# A minibinder at the strand edge of a bacterial DUF3997 protein

A cysteine marked the centre of the binding site on this bacterial DUF3997 domain-containing protein. Lying in a β-strand, it offered both a backbone for hydrogen bonding and a side chain for packing, and the first strand of a 64-residue minibinder lay alongside it.

Target sequence: MFINRKGLKISVLMALMLLLAGCGPSDERLVGPYLLAHIDSQKDMYLCYELPEGNCVGRIQKTVFAVGWDERYIVAKRHPDNDRKIVQYFFLEMEKDSVTGPMTEESFHQHARLLGLPAFSKTIRQLE

Starting binder sequence: GIFVMYDDDTNTYKVRKPYKEGGKNKIGIIELPADDPDFTAINALEYVASLSDEEVIKILEANQ

Computed backbone of the complex, before any changes:
């Protein structure tokens, strides 16, 4: 029940409800339209681009276990095929919505130096 | 919401589709072949978005 029909509180509550309805229960917004999401397993973490009505289109396949971002780039690491011994590196340029990868750690560090990529700032420890 | 991701190992689009069955909210995974030259992630999303709950249920039962 709305306590106050006037003012910003009602608008904020409605916006929050729409955001929750548009994102899945485990979806987490990183920056702008980019989300971390899984389908039906905590082992299936993807990076995706949110569209209107809360739909999302994948950009980096499962299983993403670490990410970082700034105003231009998102960086990500994933284990392909749930193989924790293999790590693939990616970066995404948000202005162009352009993904580069998979690449090795060495290749990633070369790109990071040349482009000024952000550091990894979030690790999903149970997926690492 | 609907989540679509291309899977290059199988050359398919995987689509997470919320649907209702027996009054309960459920999530189904629909896989679509990506061999059509005009088929894109957006087209896969639009196709799945057009499905009724009954159509989603039939697809999921056929894939069991």
């Amino acid at each position: 029940m709305f306590i106050n029909r006037k003012g910003l509180k009602i608008s904020v509550l409605m916006a929050l409800m729409l955001l929750l309805a548009g994102c899945g229960p485990s979806d987490e917004r990183l920056v702008g339209p980019y989300l971390l999401a899984h389908i039906d397993s905590q082992k299936d973490m993807y990076l995706c681009y949110e569209l209107p009505e809360g739909n999302c289109v994948g950009r980096i396949q499962k299983t993403v276990f670490a990410v970082g971002w700034d105003e231009r780039y998102i960086v990500a690491k994933r284990h392909p095929d749930n193989d924790r011994k293999i790590v693939q590196y990616f970066f995404l340029e948000m202005e162009k919505d352009s993904v580069t990868g998979p690449m090795t750690e060495e290749s990633f560090h070369q790109h990071a130096r040349l482009l000024g990529l952000p550091a990894f700032s979030k690790t999903i420890r149970q997926l690492e | 919401g609907i989540f679509v991701m291309y899977d290059d190992d199988t050359n398919t689009y995987k689509v997470r589709k919320p649907y209702k069955e027996g009054g309960k909210n459920k999530i189904g995974i629909i896989e679509l072949p990506a061999d059509d030259p005009d088929f894109t992630a957006i087209n896969a999303l639009e196709y799945v978005a057009s499905l009724s709950d009954e159509e989603v249920i039939k697809i999921l039962e056929a894939n069991q």

All structures and mutational effects described here came from computation, and none was measured experimentally.

At the outset, binder Ile2 and Val4 paired with the backbone of target Cys56, and Val4 also with target Gly58. Binder Phe3 and Met5 covered the neighbouring surface around target Tyr46. Each variant was made from the incumbent, the best binder so far, and compared with it.

## 1. Valine 4 to isoleucine, glutamate 61 to lysine, alanine 62 to glutamate

These three mutations left predicted binding about the same, and the starting design stayed. Isoleucine, β-branched like valine, kept the backbone hydrogen bonds and the packing against target Val57. Binder positions 61 and 62, in the second helix, had no lasting contact before or after.

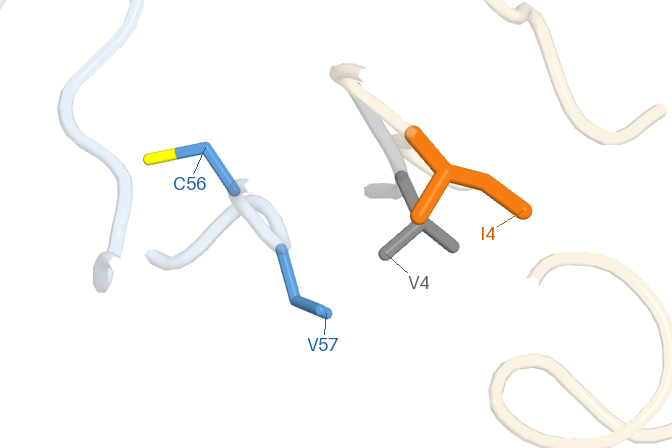
Valine 4 to isoleucine beside target Cys56 and Val57, with the old side chain gray, the new one orange and target residues blue. Here and below, any dashes link polar atoms that lie close in one sampled model; the text counts only contacts that most of the models share.

## 2. Leucine 45 to lysine

With lysine at position 45, the binder was predicted to bind far more weakly, and the mutation was dropped. Leucine had reached from the first helix to rest against target Asn55. The variant could not be placed reliably, perhaps because a charge was costly in that partly covered spot.

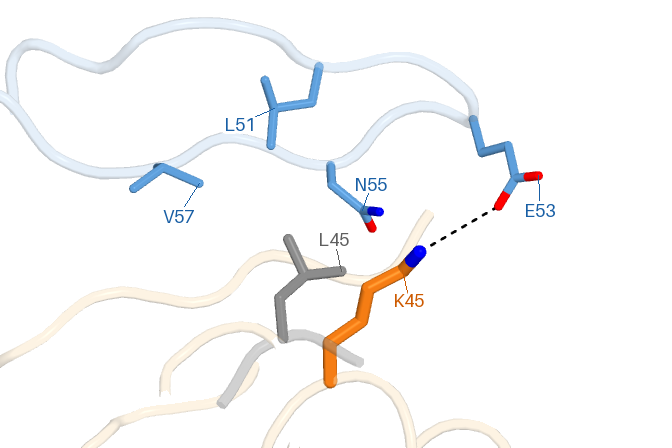
Leucine 45 to lysine, with target Leu51, Glu53, Asn55 and Val57.

## 3. Valine 4 to phenylalanine

The phenylalanine variant was predicted to bind more weakly and was set aside. Valine had sat within the paired strand against target Val57, whereas its replacement gave no dependable binding geometry. Since isoleucine had been tolerated, the ring was probably too bulky or poorly shaped.

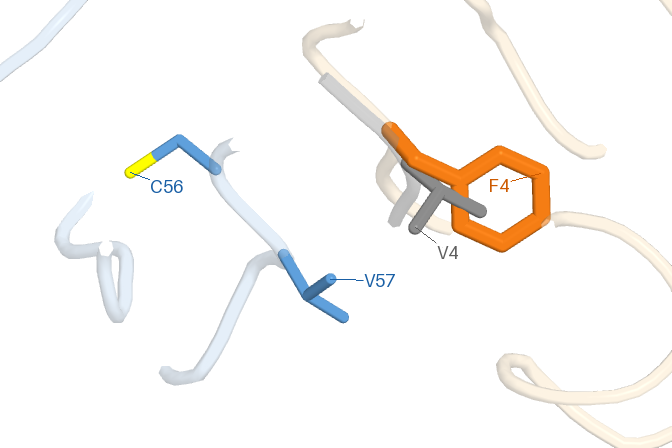
Valine 4 to phenylalanine, with target Cys56 and Val57.

## 4. Aspartate 9 to serine

Serine at position 9 gave a binder predicted to bind more tightly, which became the incumbent. The loop aspartate had held its negative charge near target Asp81. Serine made no persistent contact, so the gain plausibly came from relieving repulsion.

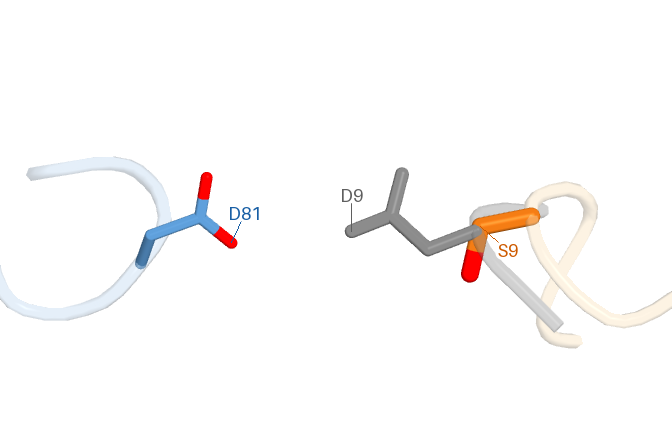
Aspartate 9 to serine, with target Asp81.

## 5. Phenylalanine 3 to valine

This variant was predicted to bind more tightly, and the valine was carried forward. The first-strand phenylalanine had spread over target Ala37, His38, Ile39, Tyr46, Cys48, Cys56 and Gly58. Of these, valine touched only Ala37, Ile39 and Cys56, while binder Asp8 came near the like charge of target Asp81. The contacts did not explain the gain, although the ring may have crowded the site.

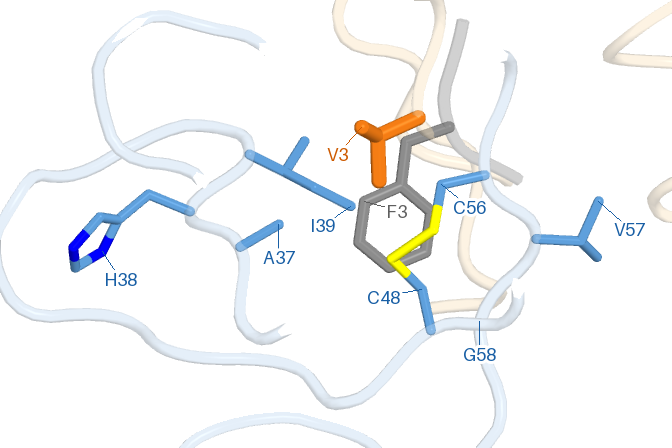
Phenylalanine 3 to valine among target Ala37, His38, Ile39, Cys48 and Cys56.

## 6. Valine 3 to histidine, tyrosine 6 to histidine

The double histidine variant was predicted to bind far more tightly and took over as incumbent. Binder His3 still lay against target Cys56 and added hydrogen bonds to target Asp27 and Tyr46. Further along the strand, position 6 only grazed target Gln61 with either side chain, and binder Ile2 lost its packing against target Asn55. A compact ring able to satisfy polar partners made His3 the likelier cause, but neither mutation was tested alone.

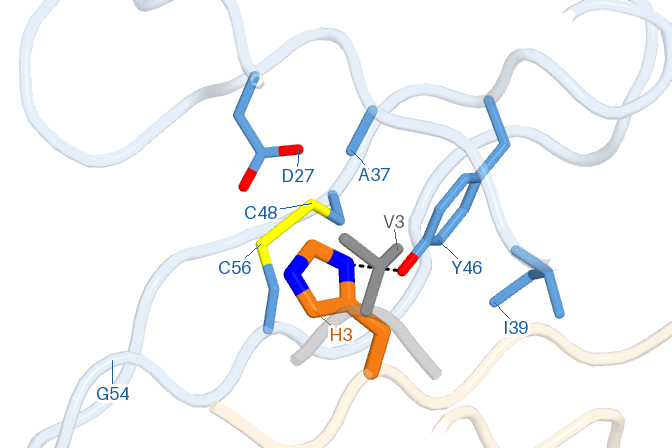
Valine 3 to histidine among target Asp27, Ala37, Ile39, Tyr46 and Cys56.

## 7. Arginine 16 to glutamate, isoleucine 29 to lysine

Together, these mutations weakened predicted binding, and neither was kept. In the binder's second strand, glutamate preserved contact with target Ile39 but lost arginine's hydrogen bond to the backbone of target His38. In the third strand, lysine gave up packing against target Ile39 and formed a salt bridge with target Asp40. Binder His3 also lost its bond to target Tyr46. The new charge pair apparently did not repay these losses.

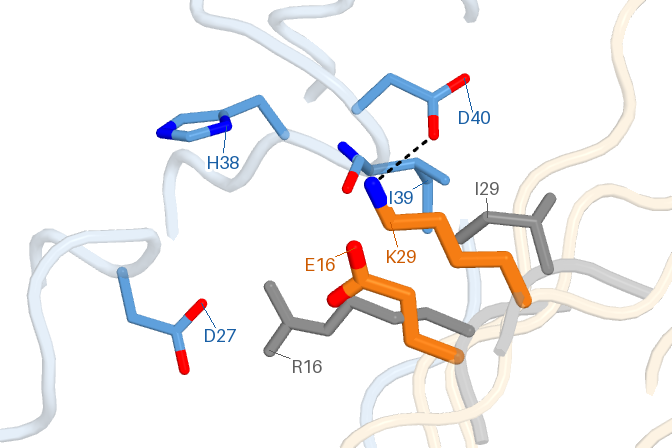
Arginine 16 to glutamate and isoleucine 29 to lysine, with target Asp27, His38, Ile39 and Asp40.

## 8. Valine 4 to isoleucine

Tried alone, this mutation made no appreciable difference to predicted binding, and valine remained. Backbone pairing with target Cys56 and Gly58 persisted, suggesting room for an extra methyl group but no reward for it. Elsewhere, binder Ile2 regained packing against target Asn55, while binder Arg16 lost its bond to target His38.

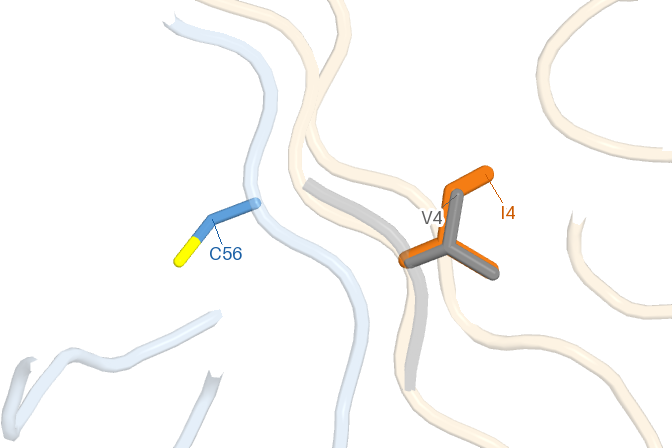
Valine 4 to isoleucine, with target Cys56.

## 9. Valine 4 to phenylalanine, aspartate 8 to leucine, leucine 45 to glutamine

Far weaker binding was predicted for this combination, which was discarded. In the incumbent, Val4 paired with the target strand, Asp8 formed a salt bridge with target Arg78, and Leu45 leaned on target Asn55. No trustworthy arrangement emerged for the variant. Phenylalanine 4 had already been unfavorable alone, but each mutation's share could not be separated.

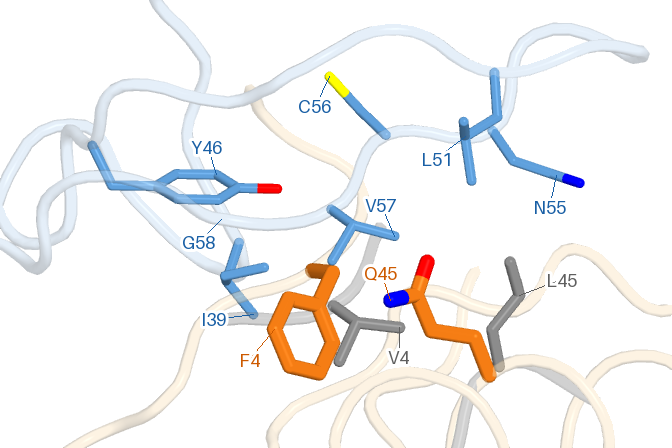
Valine 4 to phenylalanine and leucine 45 to glutamine, laid onto the earlier design's pose, with target Leu51, Asn55, Cys56 and Val57.

## 10. Isoleucine 2 to asparagine, aspartate 8 to serine

The binder bearing both mutations was predicted to bind far more weakly, so the incumbent stood. Asparagine kept the backbone bonds to target Asn55 and Cys56, and serine exchanged the salt bridge to target Arg78 for hydrogen bonds to target Gln61. These changes hardly explained so large a loss. Asparagine favors β-strands less than isoleucine does and may have loosened the paired strand.

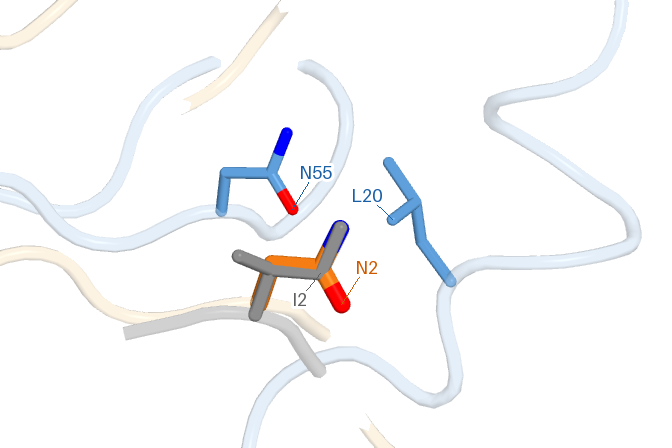
Isoleucine 2 to asparagine, with the old binder laid onto the new pose beside target Leu20 and Asn55.

## 11. Isoleucine 42 to glutamate

Glutamate at position 42 left predicted affinity essentially unchanged and was not adopted. In the first helix, isoleucine had brushed target Leu51 and Val57, and glutamate just reached target Val57 and Arg59. The position seemed peripheral enough to accept either chemistry.

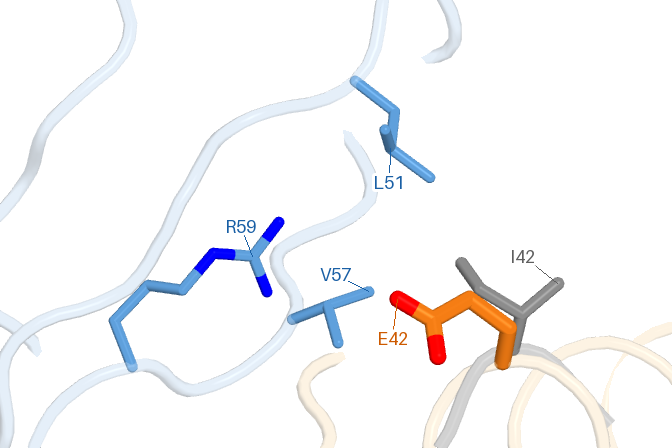
Isoleucine 42 to glutamate, with target Leu51, Val57 and Arg59.

## 12. Lysine 14 to arginine, arginine 16 to asparagine

This second-strand variant was predicted to bind more weakly and was passed over. Binder position 14 traded packing against target Ile39 for salt bridges with target Asp40 and Asp44. The shorter Asn16 still touched target Ile39 but made no bond to the backbone of target His38. As in variant 7, new salt bridges accompanied a decline when Arg16 was replaced, which suggested, without isolating, a role for that arginine.

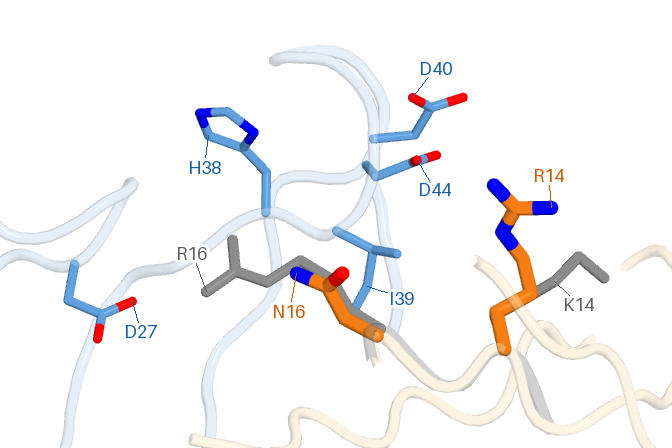
Lysine 14 to arginine and arginine 16 to asparagine, with target His38, Ile39, Asp40 and Asp44.

## 13. Isoleucine 29 to valine, glutamate 61 to lysine

Predicted binding held level with these mutations, and the incumbent was retained. Valine preserved the packing against target Ile39 and Asp40, so a smaller branched side chain appeared sufficient. Binder position 61 again had no regular partner.

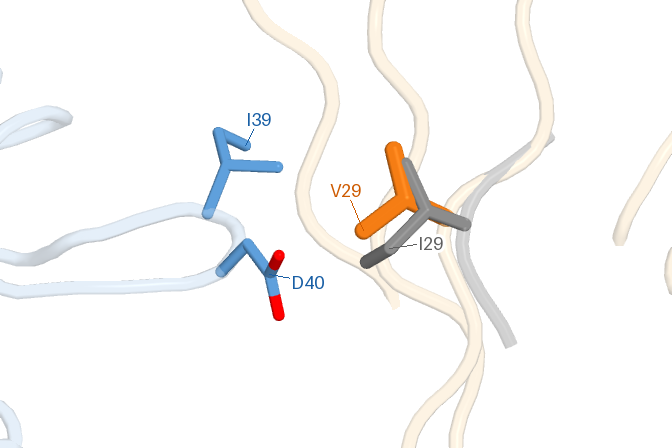
Isoleucine 29 to valine, with target Ile39 and Asp40.

## 14. Glycine 1 to serine

The serine variant was predicted to bind about as tightly as the incumbent, which stayed. The new terminal residue hydrogen-bonded to the backbone of target Gly54. Binder His3 and Arg16, however, lost their respective bonds to target Tyr46 and His38, possibly cancelling any benefit.

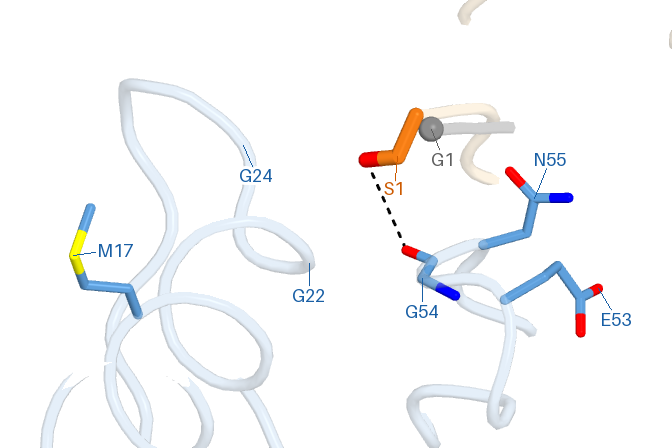
Glycine 1 to serine, with target Glu53, Gly54 and Asn55.

## 15. Methionine 5 to lysine, serine 9 to asparagine

This pair produced a binder predicted to bind far more weakly, and it was rejected. First-strand Met5 had nestled among target Ile39, Tyr46, Gln61 and Lys62, whereas binder Ser9 scarcely reached target Asp81. The variant found no convincing placement. A charge in methionine's packed position was the more plausible cause, though the asparagine could not be excluded.

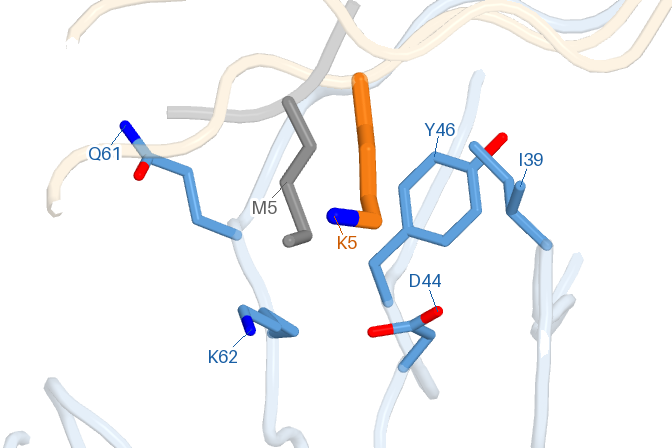
Methionine 5 to lysine among target Ile39, Asp44, Tyr46, Gln61 and Lys62.

## 16. Histidine 6 to tyrosine, isoleucine 27 to glutamine, asparagine 43 to aspartate

Tighter binding was predicted for this variant, and all three mutations entered the incumbent. The restored tyrosine packed against target Gln61, which histidine had only skimmed. Binder positions 27, in the third strand, and 43, in the first helix, had no sustained contact in either form. Target Tyr46 switched its hydrogen bond from binder His3 to the backbone of binder Val4. No single mutation could be credited, but His6 was evidently dispensable.

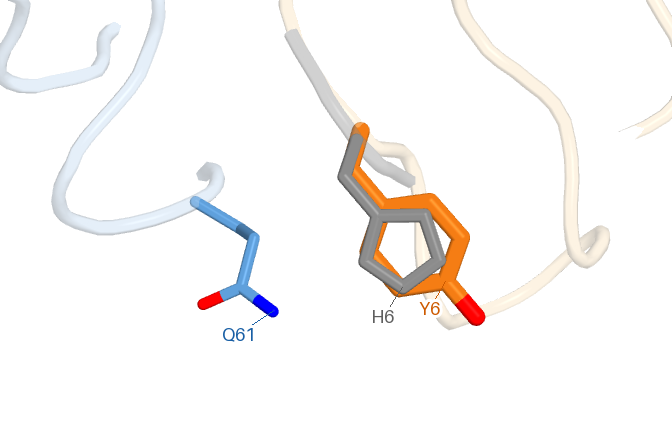
Histidine 6 to tyrosine, with target Gln61.

## 17. Tyrosine 6 to leucine

Leucine here scarcely altered predicted binding, so tyrosine was kept. Contact with target Gln61 dwindled to a light touch, implying that aromatic packing at this position contributed little.

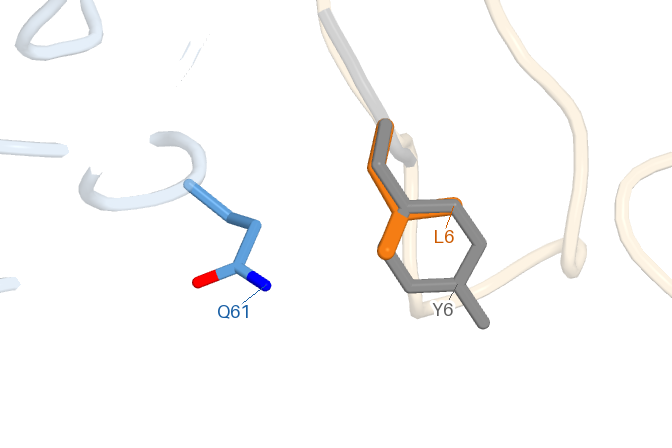
Tyrosine 6 to leucine, with the old binder laid onto the new pose beside target Gln61.

## 18. Aspartate 8 to glutamine

With glutamine at position 8, the binder was predicted to bind about equally well, and aspartate stayed. The mutation removed both the salt bridge to target Arg78 and the like charge near target Asp81, while the loop backbone bonded to target Gln61. These effects may have balanced. The salt bridge was thus not essential, which pointed toward position 2 as the trouble in variant 10.

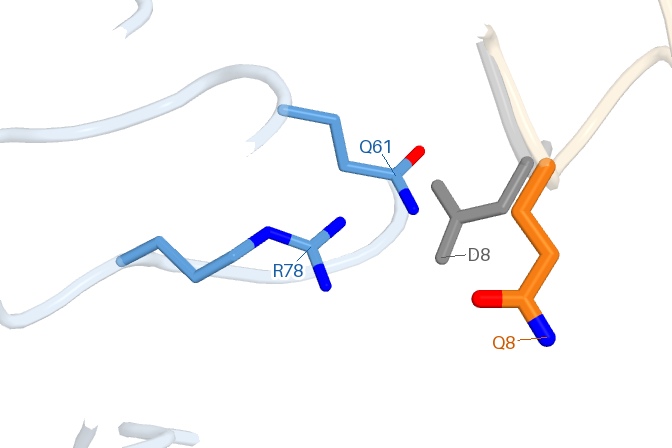
Aspartate 8 to glutamine, with target Gln61 and Arg78.

## 19. Isoleucine 2 to glutamine, aspartate 7 to leucine

This first-strand variant was predicted to bind far more weakly and was not retained. Glutamine maintained the backbone bonds to target Asn55 and Cys56. Leucine packed against target Gln61 and Lys62, where aspartate had merely brushed the lysine, and the bond from target Tyr46 moved from binder Val4 back to His3. The contacts offered no clear explanation. Both polar replacements of Ile2 had accompanied large losses, though each came with a second mutation.

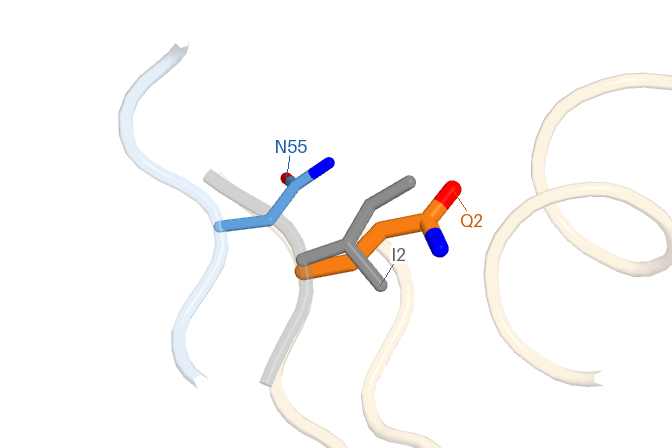
Isoleucine 2 to glutamine, with target Asn55.

## The resulting design

Variant 16 was the best overall, with a confidently modelled interface, and was predicted to bind far more tightly than the starting design. Its net mutations were phenylalanine 3 to histidine, aspartate 9 to serine, isoleucine 27 to glutamine and asparagine 43 to aspartate.

Final binder sequence: GIHVMYDDSTNTYKVRKPYKEGGKNKQGIIELPADDPDFTAIDALEYVASLSDEEVIKILEANQ

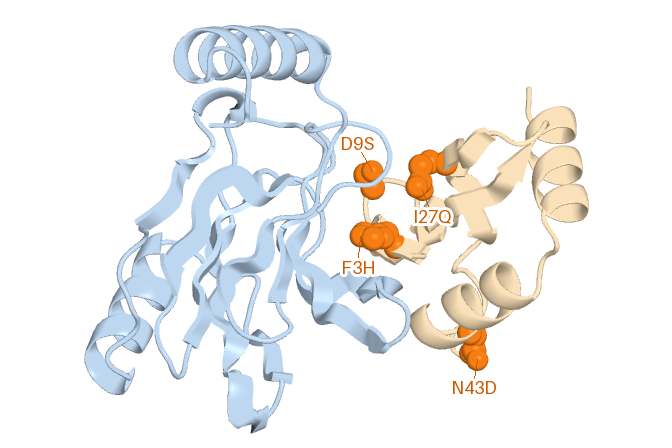
The whole final complex, with the target pale blue, the binder pale orange and side chains that differ from the start as orange spheres.

## What the target wanted from a binder

The predictions favored an interface carried by binder positions 2 to 5, with the backbone paired to target Cys56 and Gly58. Position 2 appeared to prefer strand-forming isoleucine to a polar amide. Position 3 did best with histidine, within hydrogen-bonding reach of target Asp27, and worst with phenylalanine. Position 4 suited valine or isoleucine, and position 5 appeared to need an uncharged packing residue such as methionine.

Around that strand, the predictions favored binder Leu45 against target Asn55, a branched hydrophobic residue at binder position 29 against target Ile39, and probably binder Arg16 beside the backbone of target His38. Binder position 9 did better with a small neutral side chain, while positions 1, 6, 8 and 42 each tolerated a lone substitution.

The features to avoid in the binder were phenylalanine at position 4, lysine at 45 and probably at 5, and a negative charge at 9. Variants that gave up existing packing and hydrogen bonds for new surface salt bridges were also predicted to bind more weakly.